The target was a DNA-directed RNA polymerase subunit from Brassicaceae, possibly just one domain of it: MFYLSELEHSLRVPPHLLNLPLEDAIKSVLQNVFLDKVLADLGLCVSIYDIKSVEGGFVLPGDGAATYKVGLRIVVFRPFVGEVIAAKFKESDANGLRLTLGFFDDIYVPAPLMPKPNRCEPDPYNRKQMIWVWEYGEPKEDYIVDDACQIKFRVESISYPSVPTERAEDAKPFAPMVVTGNMDDDGLGPVSWWDSYEQVDQEE

The starting binder was a nanobody of 116 residues: QVQLVESGGGLVQPRGSLRLSCAASGFFFIIFDMSWYRQAPGKEREMVSTIRFIDDKTNYSDSVKGRFTISRDNAKNTVYLHMNSLKPEDTAVYYCNAKELFSNPWGQGTQVTVSS

A model of the two together, with the target as the first chain:
């Protein structure tokens, strides 16, 4: 789920940071460039692990910024296909669920990947949301996807949509990394659905 | 932000055992290098043990090697210090520390007293 990636990056330290110790100035610039950014084909940068090298420090006359070549390692969030992840409910509609990890919200479980058999009903208390229900067991009982517990999913796919070349005023928010999740298997879905199975595994 | 709460301290007889726990709040726990430090009255705070995020490599001060074991449970956002063969010299306040490039939070500490 998390990886180190080694990078080399040329950065400019603006004049207002040049009064700081060099290390602190570079950390500040790197934070603005990398932290919480999706790097194409790598994933979401959640931390800068270390700074391995700093070269340069060239300042041109009339240019208030110093330019450095920095070697660094970053911590990248990149789930892999088949990985099981626990996330929280964010929203739902007739097309499926949206989940969140707090730091990352572009996780979708589409309707075909919900546990079967199921149904989807309008939420009487929130007209813009749907309630998803798994109809399981003998006798059949309703297992509701609630917003109070963690929801386990298996990563089905990961996509990196291209940046739109045109800014449509009514366009959907751009999502530079999208995770598609699968909930249609034993042990997946809200963790509370499986609490009784853990009790049965103890002795007796 | 990461917050750290230590527990499991107390009074124990020599050659006894304790397990300290440090519960972290915050989803990013797993990207931190975790450490235990201790401070006895009138002494400087000293490193006891560390566990690195990336490979779970552990390190111990010479005074605790072979007696103490650090471990972490990323699912529970918790780091442990298993203390065995305790000596009166181990009496101190034990602090949990988390470190990454931008943040270095500390816990409030838990008292461990080994009677003589």
């Amino acid at each position: 789920m998390f990886y180190l990636s080694e990078l080399e990056h040329s950065l400019r330290v603006p004049p207002h940071l040049l009064n700081l110790p060099l290390e602190d100035a570079i950390k500040s610039v790197l934070q603005n460039v990398f932290l919480d950014k999706v790097l194409a084909d790598l994933g979401l940068c959640v931390s800068i692990y270390d700074i391995k090298s700093v070269e340069g420090g060239f300042v041109l006359p009339g240019d208030g910024a110093a330019t450095y070549k920095v070697g660094l390692r970053i911590v990248v969030f990149r789930p892999f296909v088949g990985e099981v992840i626990a996330a929280k409910f964010k929203e739902s509609d007739a097309n499926g669920l949206r989940l969140t990890l707090g730091f990352f919200d572009d996780i979708y479980v589409p309707a075909p990947l919900m546990p079967k058999p199921n149904r989807c009903e309008p939420d009487p208390y929130n007209r813009k949301q749907m309630i998803w229900v798994w109809e399981y067991g003998e006798p059949k009982e309703d297992y509701i996807v609630d917003d109070a517990c963690q929801i386990k999913f298996r990563v089905e796919s990961i996509s990196y949509p291209s940046v739109p070349t045109e800014r449509a005023e009514d366009a959907k928010p751009f999502a530079p990394m999208v995770v598609t999740g699968n909930m249609d298997d034993d042990g997946l879905g809200p963790v509370s659905w499986w609490d009784s199975y853990e009790q049965v595994d103890q002795e007796e | 932000q990461v917050q750290l709460v230590e527990s499991g301290g107390g009074l124990v007889q020599p050659r006894g055992s304790l397990r300290l726990s440090c519960a972290a709040s915050g989803f990013f726990f797993i990207i931190f290098d975790m450490s235990w430090y201790r401070q006895a009255p009138g002494k400087e705070r000293e490193m006891v043990s560390t566990i690195r995020f990336i490979d779970d490599k552990t390190n111990y001060s010479d005074s605790v090697k072979g007696r103490f074991t650090i471990s972490r449970d990323n699912a529970k956002n918790t780091v442990y210090l298993h203390m065995n063969s305790l000596k009166p010299e181990d009496t101190a306040v034990y602090y949990c520390n988390a470190k990454e490039l931008f943040s270095n939070p500390w816990g409030q500490g838990t008292q461990v007293t080994v009677s003589s």

The site combined the target's strand residues Phe2, Tyr3, Leu4, Val46 through Ile51 and Val75 with helical Lys27 and Gln31 and the loop residue Phe103. Numbering ran sequentially along each chain, without an antibody scheme. All the structures and effects we'll discuss were computed, with each predicted complex judged at its interface, and none was measured. Each variant was built on and compared with the best design so far, the reference.

We began in CDR1 with Phe28Asp, which was predicted to destabilize the complex. The binder's ring had rested against the target's Phe103, and with aspartate no reliable pose emerged. A small, charged side chain was probably a poor partner for that aromatic surface.

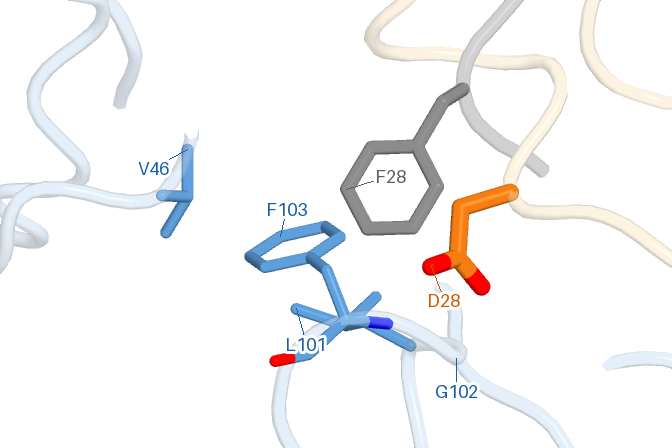
Phe28Asp near the target's Val46 and Phe103, with the old side chain gray, the new one orange and target residues blue. The close-ups each come from a single predicted structure, whose polar contacts are dashed; the text goes by what most predictions agree on, which may be fewer bonds.

With Phe102Thr, in CDR3, the modelled interface deteriorated. Phenylalanine had lain against the target's Lys27, Gln31 and Ile48, whereas the variant could not be placed with confidence. Threonine presumably lacked the reach to cover that patch.

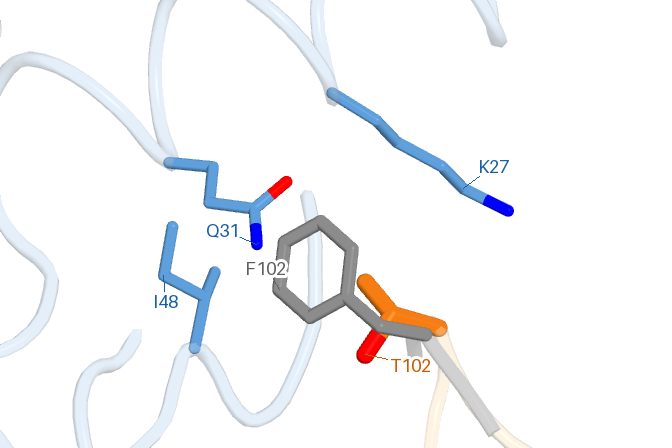
Phe102Thr laid onto the reference pose, beside the target's Lys27, Gln31 and Ile48.

Ile31Val, in CDR1, left predicted binding essentially unchanged. Isoleucine had only grazed the target's Val46, Ser47 and Val75, while valine settled against Phe2. Either branched hydrophobic residue seemed acceptable, and the starting design remained the reference.

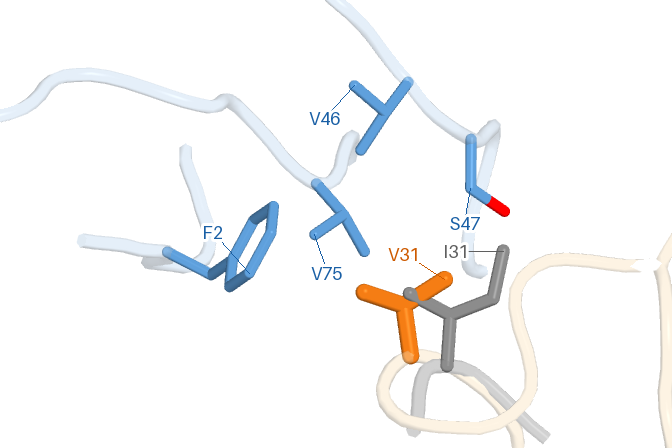
Ile31Val with the target's Phe2, Val46, Ser47 and Val75.

Phe28Met/Leu101Ile was predicted to bind much more tightly. Met28 kept the contact with the target's Phe103 and also reached Phe2. In CDR3, Ile101 still touched the target's Lys27 and Ile48, gave up Ile51, and gained a backbone hydrogen bond to Lys27. Elsewhere, the binder's Ile31 now met Phe2 and Val75, and its Phe53 met Leu4. This suggested a snugger overall fit, though neither mutation could be credited alone. The variant became the reference.

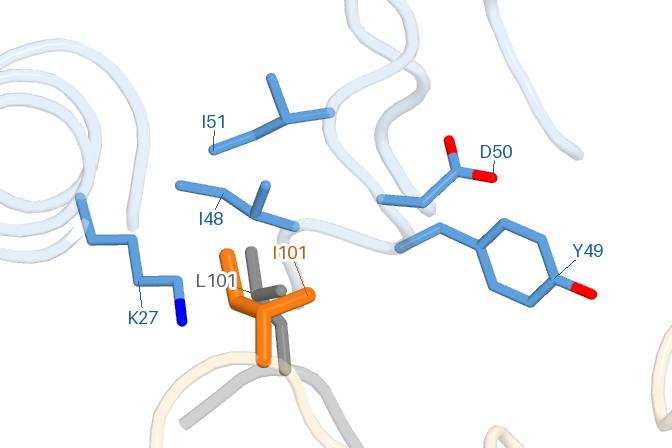
Leu101Ile with the target's Lys27 and Ile48 through Ile51.

Phe102Arg was predicted to bind more weakly. Arginine kept the target's Gln31 but traded Lys27 and Ile48 for Leu35, and the neighbouring Ile101 lost its backbone hydrogen bond. As with threonine, removing the ring may have loosened this loop, and a positive charge near Lys27 may have added to the cost.

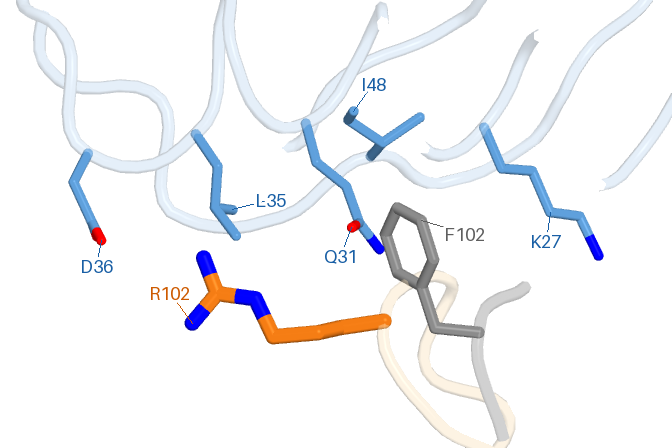
Phe102Arg among the target's Lys27, Gln31, Leu35, Asp36 and Ile48.

The modelled interface improved with Phe32Thr, in CDR1. Neither residue touched the target consistently, so contacts did not explain the gain, although an effect on loop shape was conceivable. Thr32 was carried into the new reference.

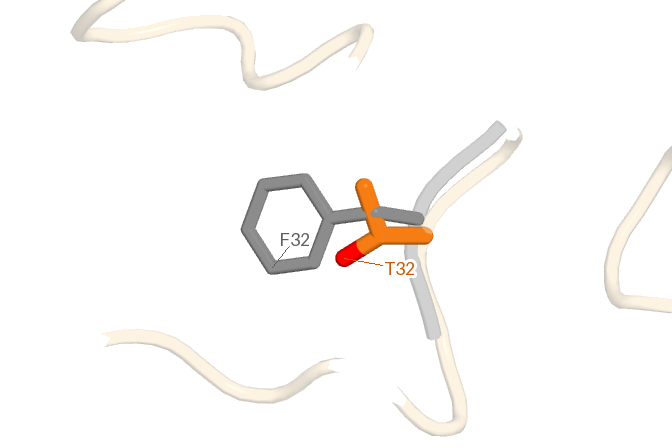
Phe32Thr, with no target residue close enough to draw.

Ile30Leu/Asp33Asn, both in CDR1, was predicted to destabilize the complex severely. Ile30 had leaned on the target's Phe2, and Asp33 had both hydrogen-bonded to Tyr49 and rested against it. The variant had no dependable pose. Altered branching or the lost charge could have been responsible, and this pair could not separate them.

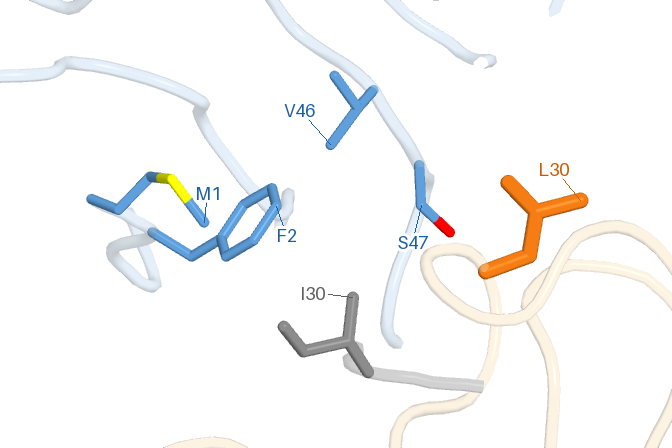
Ile30Leu laid onto the reference pose, near the target's Met1, Phe2, Val46 and Ser47.

For Met28Asp/Ile31Phe, the modelled interface deteriorated sharply. Met28 had covered the target's Phe2 and Phe103, and Ile31 its Phe2 and Val75, but now the binder's position was uncertain. Aspartate at 28 had already been unfavorable alone, so we could not tell whether the bulkier Phe31 added to the damage.

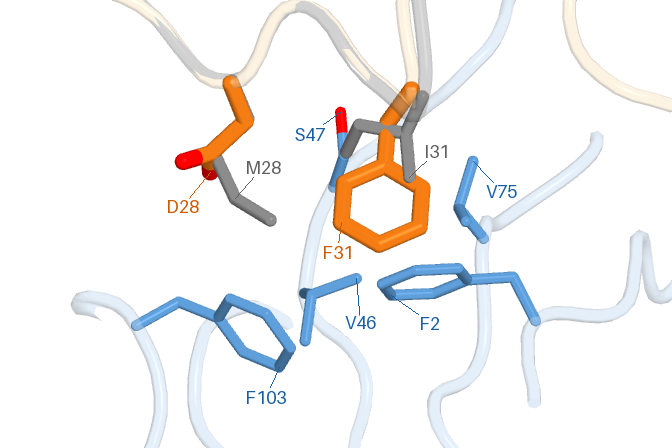
Met28Asp/Ile31Phe laid onto the reference pose, with the target's Phe2, Val46, Val75 and Phe103.

In CDR2, Phe53Ile was predicted to bind far more weakly. The ring had spanned the target's Leu4, Tyr49 and Val75, whereas isoleucine held no lasting contact. The pose shifted, and the binder's Ile31 came away from Phe2. Hydrophobicity alone was apparently insufficient where a broad, flat side chain had fitted.

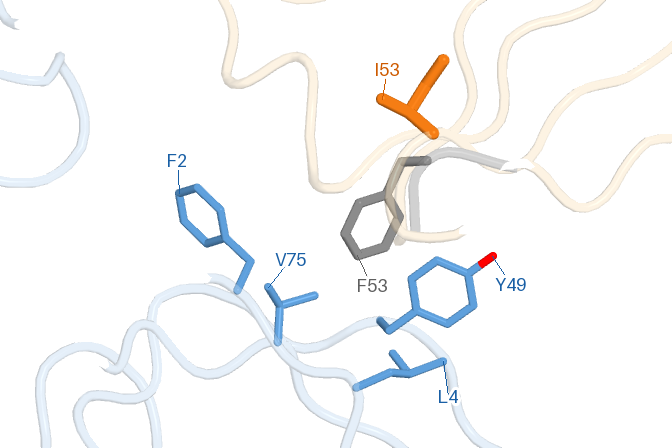
Phe53Ile with the target's Phe2, Leu4, Tyr49 and Val75.

Glu100Thr, in CDR3, was predicted to stabilize the complex. Glu100 had hydrogen-bonded to the target's Ser47 in the starting design, but it had no persistent contact in the reference, and neither did threonine. Nearby, the binder's Phe102 regained a contact with Ile48 that had lapsed along the way. Removing an unpaired charge may have helped the loop settle. This became the reference.

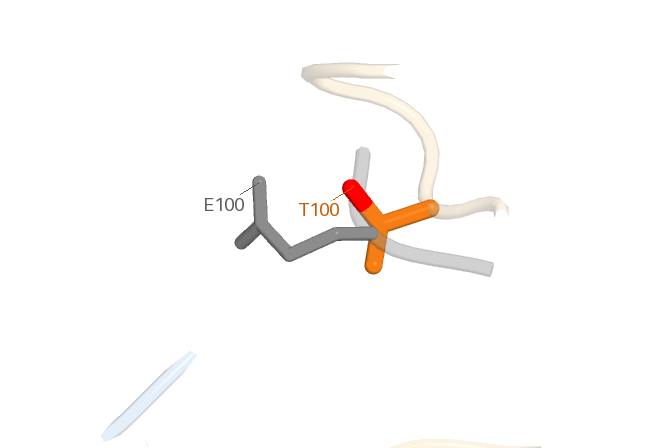
Glu100Thr, with no target residue near enough to be shown.

Ile31Met made the modelled interface deteriorate markedly. Methionine kept the target's Phe2 and exchanged Val75 for Val46 and Phe103. The binder's Met28 picked up Gly102, and its Phe53 and Ile54 both reached Phe2, but Phe53 lost Leu4. Despite the new contacts, the longer side chain seemed to disturb a fit that compact isoleucine and valine allowed.

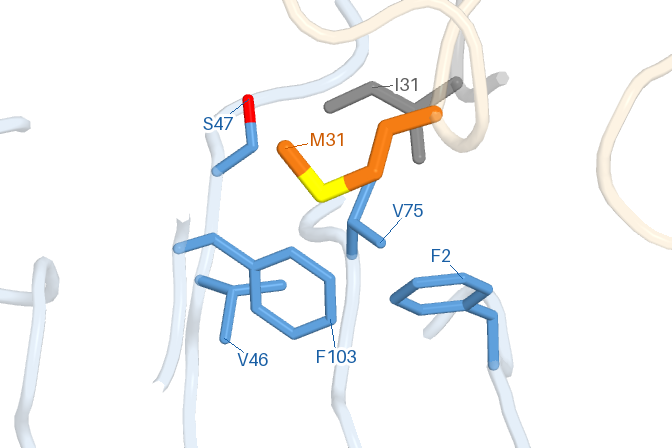
Ile31Met with the target's Phe2, Val46, Ser47, Val75 and Phe103.

Much weaker binding was predicted for Ile31Asn/Ile54Leu. Ile31 had sat against the target's Phe2 and Val75, and Ile54, in CDR2, against Tyr3 and Leu4. The nanobody now adopted a different pose, with Asn31 hydrogen-bonded to the backbone of the target's Arg12 and Leu54 touching Ser10. A polar residue may have been unwelcome in the original hydrophobic patch, but the mutations were not separated.

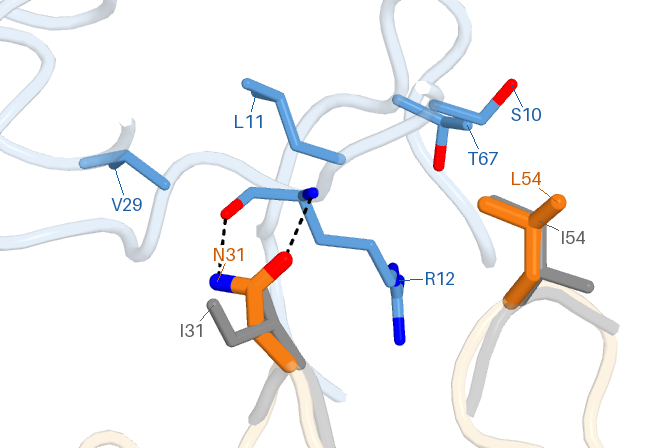
Ile31Asn/Ile54Leu, with the old binder laid onto the new pose near the target's Ser10, Leu11 and Arg12.

Asp33Asn alone was predicted to destabilize the complex greatly. Aspartate had hydrogen-bonded to the target's Tyr49, and asparagine yielded no trustworthy pose. Since the two are nearly the same size, the carboxylate, a stronger acceptor for a tyrosine hydroxyl, was the likely requirement. This mutation could have accounted for the earlier result with Ile30Leu.

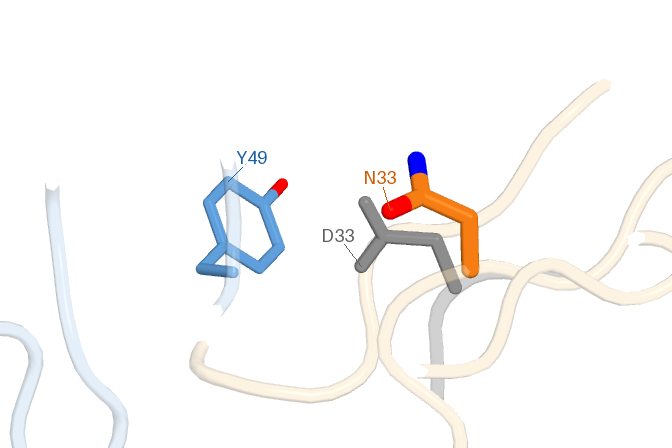
Asp33Asn laid onto the reference pose, beside the target's Tyr49.

Met28Phe/Ile101Leu left the modelled interface about the same. Phe28 retained the target's Phe2 and Phe103 and added Val46. Leu101 matched Ile101, with the backbone hydrogen bond to Lys27 and packing against Lys27, Ile48, Asp50 and Ile51. Undoing the earlier pair thus cost little once Thr32 and Thr100 were present, suggesting that its benefit depended on the surrounding sequence. The reference kept Met28 and Ile101.

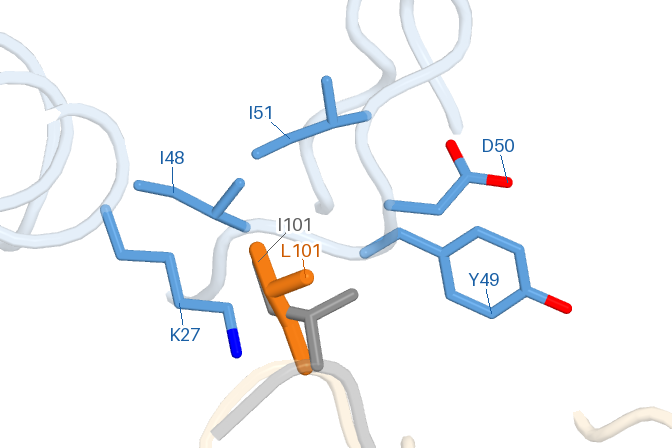
Ile101Leu with the target's Lys27 and Ile48 through Ile51.

Ile30Lys/Phe102Leu was predicted to bind far more weakly. Ile30 had contacted the target's Phe2, and Phe102 its Gln31 and Ile48, but the variant found no convincing pose. Placing a charge beside Phe2, losing the ring at 102, or both could have been the cause.

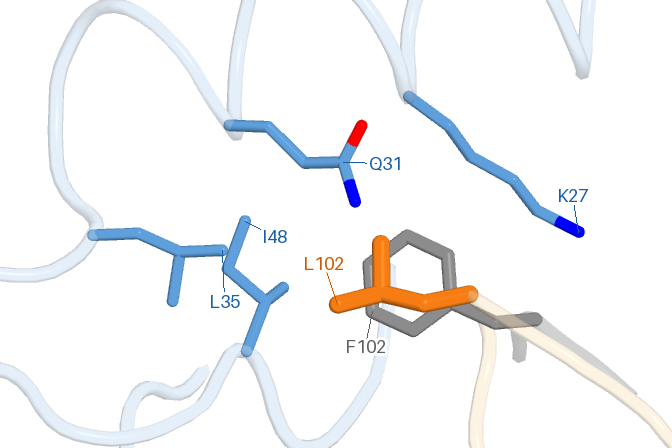
Phe102Leu laid onto the reference pose, with the target's Lys27, Gln31, Leu35 and Ile48.

The best design overall therefore carried Phe28Met/Phe32Thr/Glu100Thr/Leu101Ile. It had a confidently modelled interface and was predicted to bind much more tightly than the start.

Its sequence was: QVQLVESGGGLVQPRGSLRLSCAASGFMFIITDMSWYRQAPGKEREMVSTIRFIDDKTNYSDSVKGRFTISRDNAKNTVYLHMNSLKPEDTAVYYCNAKTIFSNPWGQGTQVTVSS

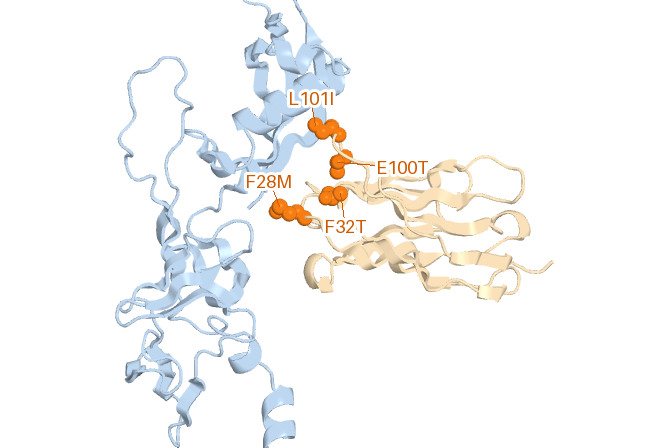
The final complex, with the target pale blue, the binder pale orange and side chains that differ from the start as orange spheres.

So what did this target want? The predictions favored hydrophobic cover around its Phe2, Val75 and Phe103, supplied by methionine or phenylalanine at binder position 28 and a compact, branched residue at 31. They favored Asp33 against the target's Tyr49 and an aromatic Phe53 across Leu4, Tyr49 and Val75. Isoleucines at 30 and 54 added packing, although neither was tested alone. In CDR3, they favored isoleucine or leucine at 101, with its backbone bonded to the target's Lys27, and phenylalanine at 102 against Gln31 and Ile48. Threonine was preferred at 32 and 100, without steady target contact. The changes to avoid, by these predictions, were aspartate at 28, a longer side chain at 31, loss of the carboxylate at 33, and loss of the ring at 53 or 102.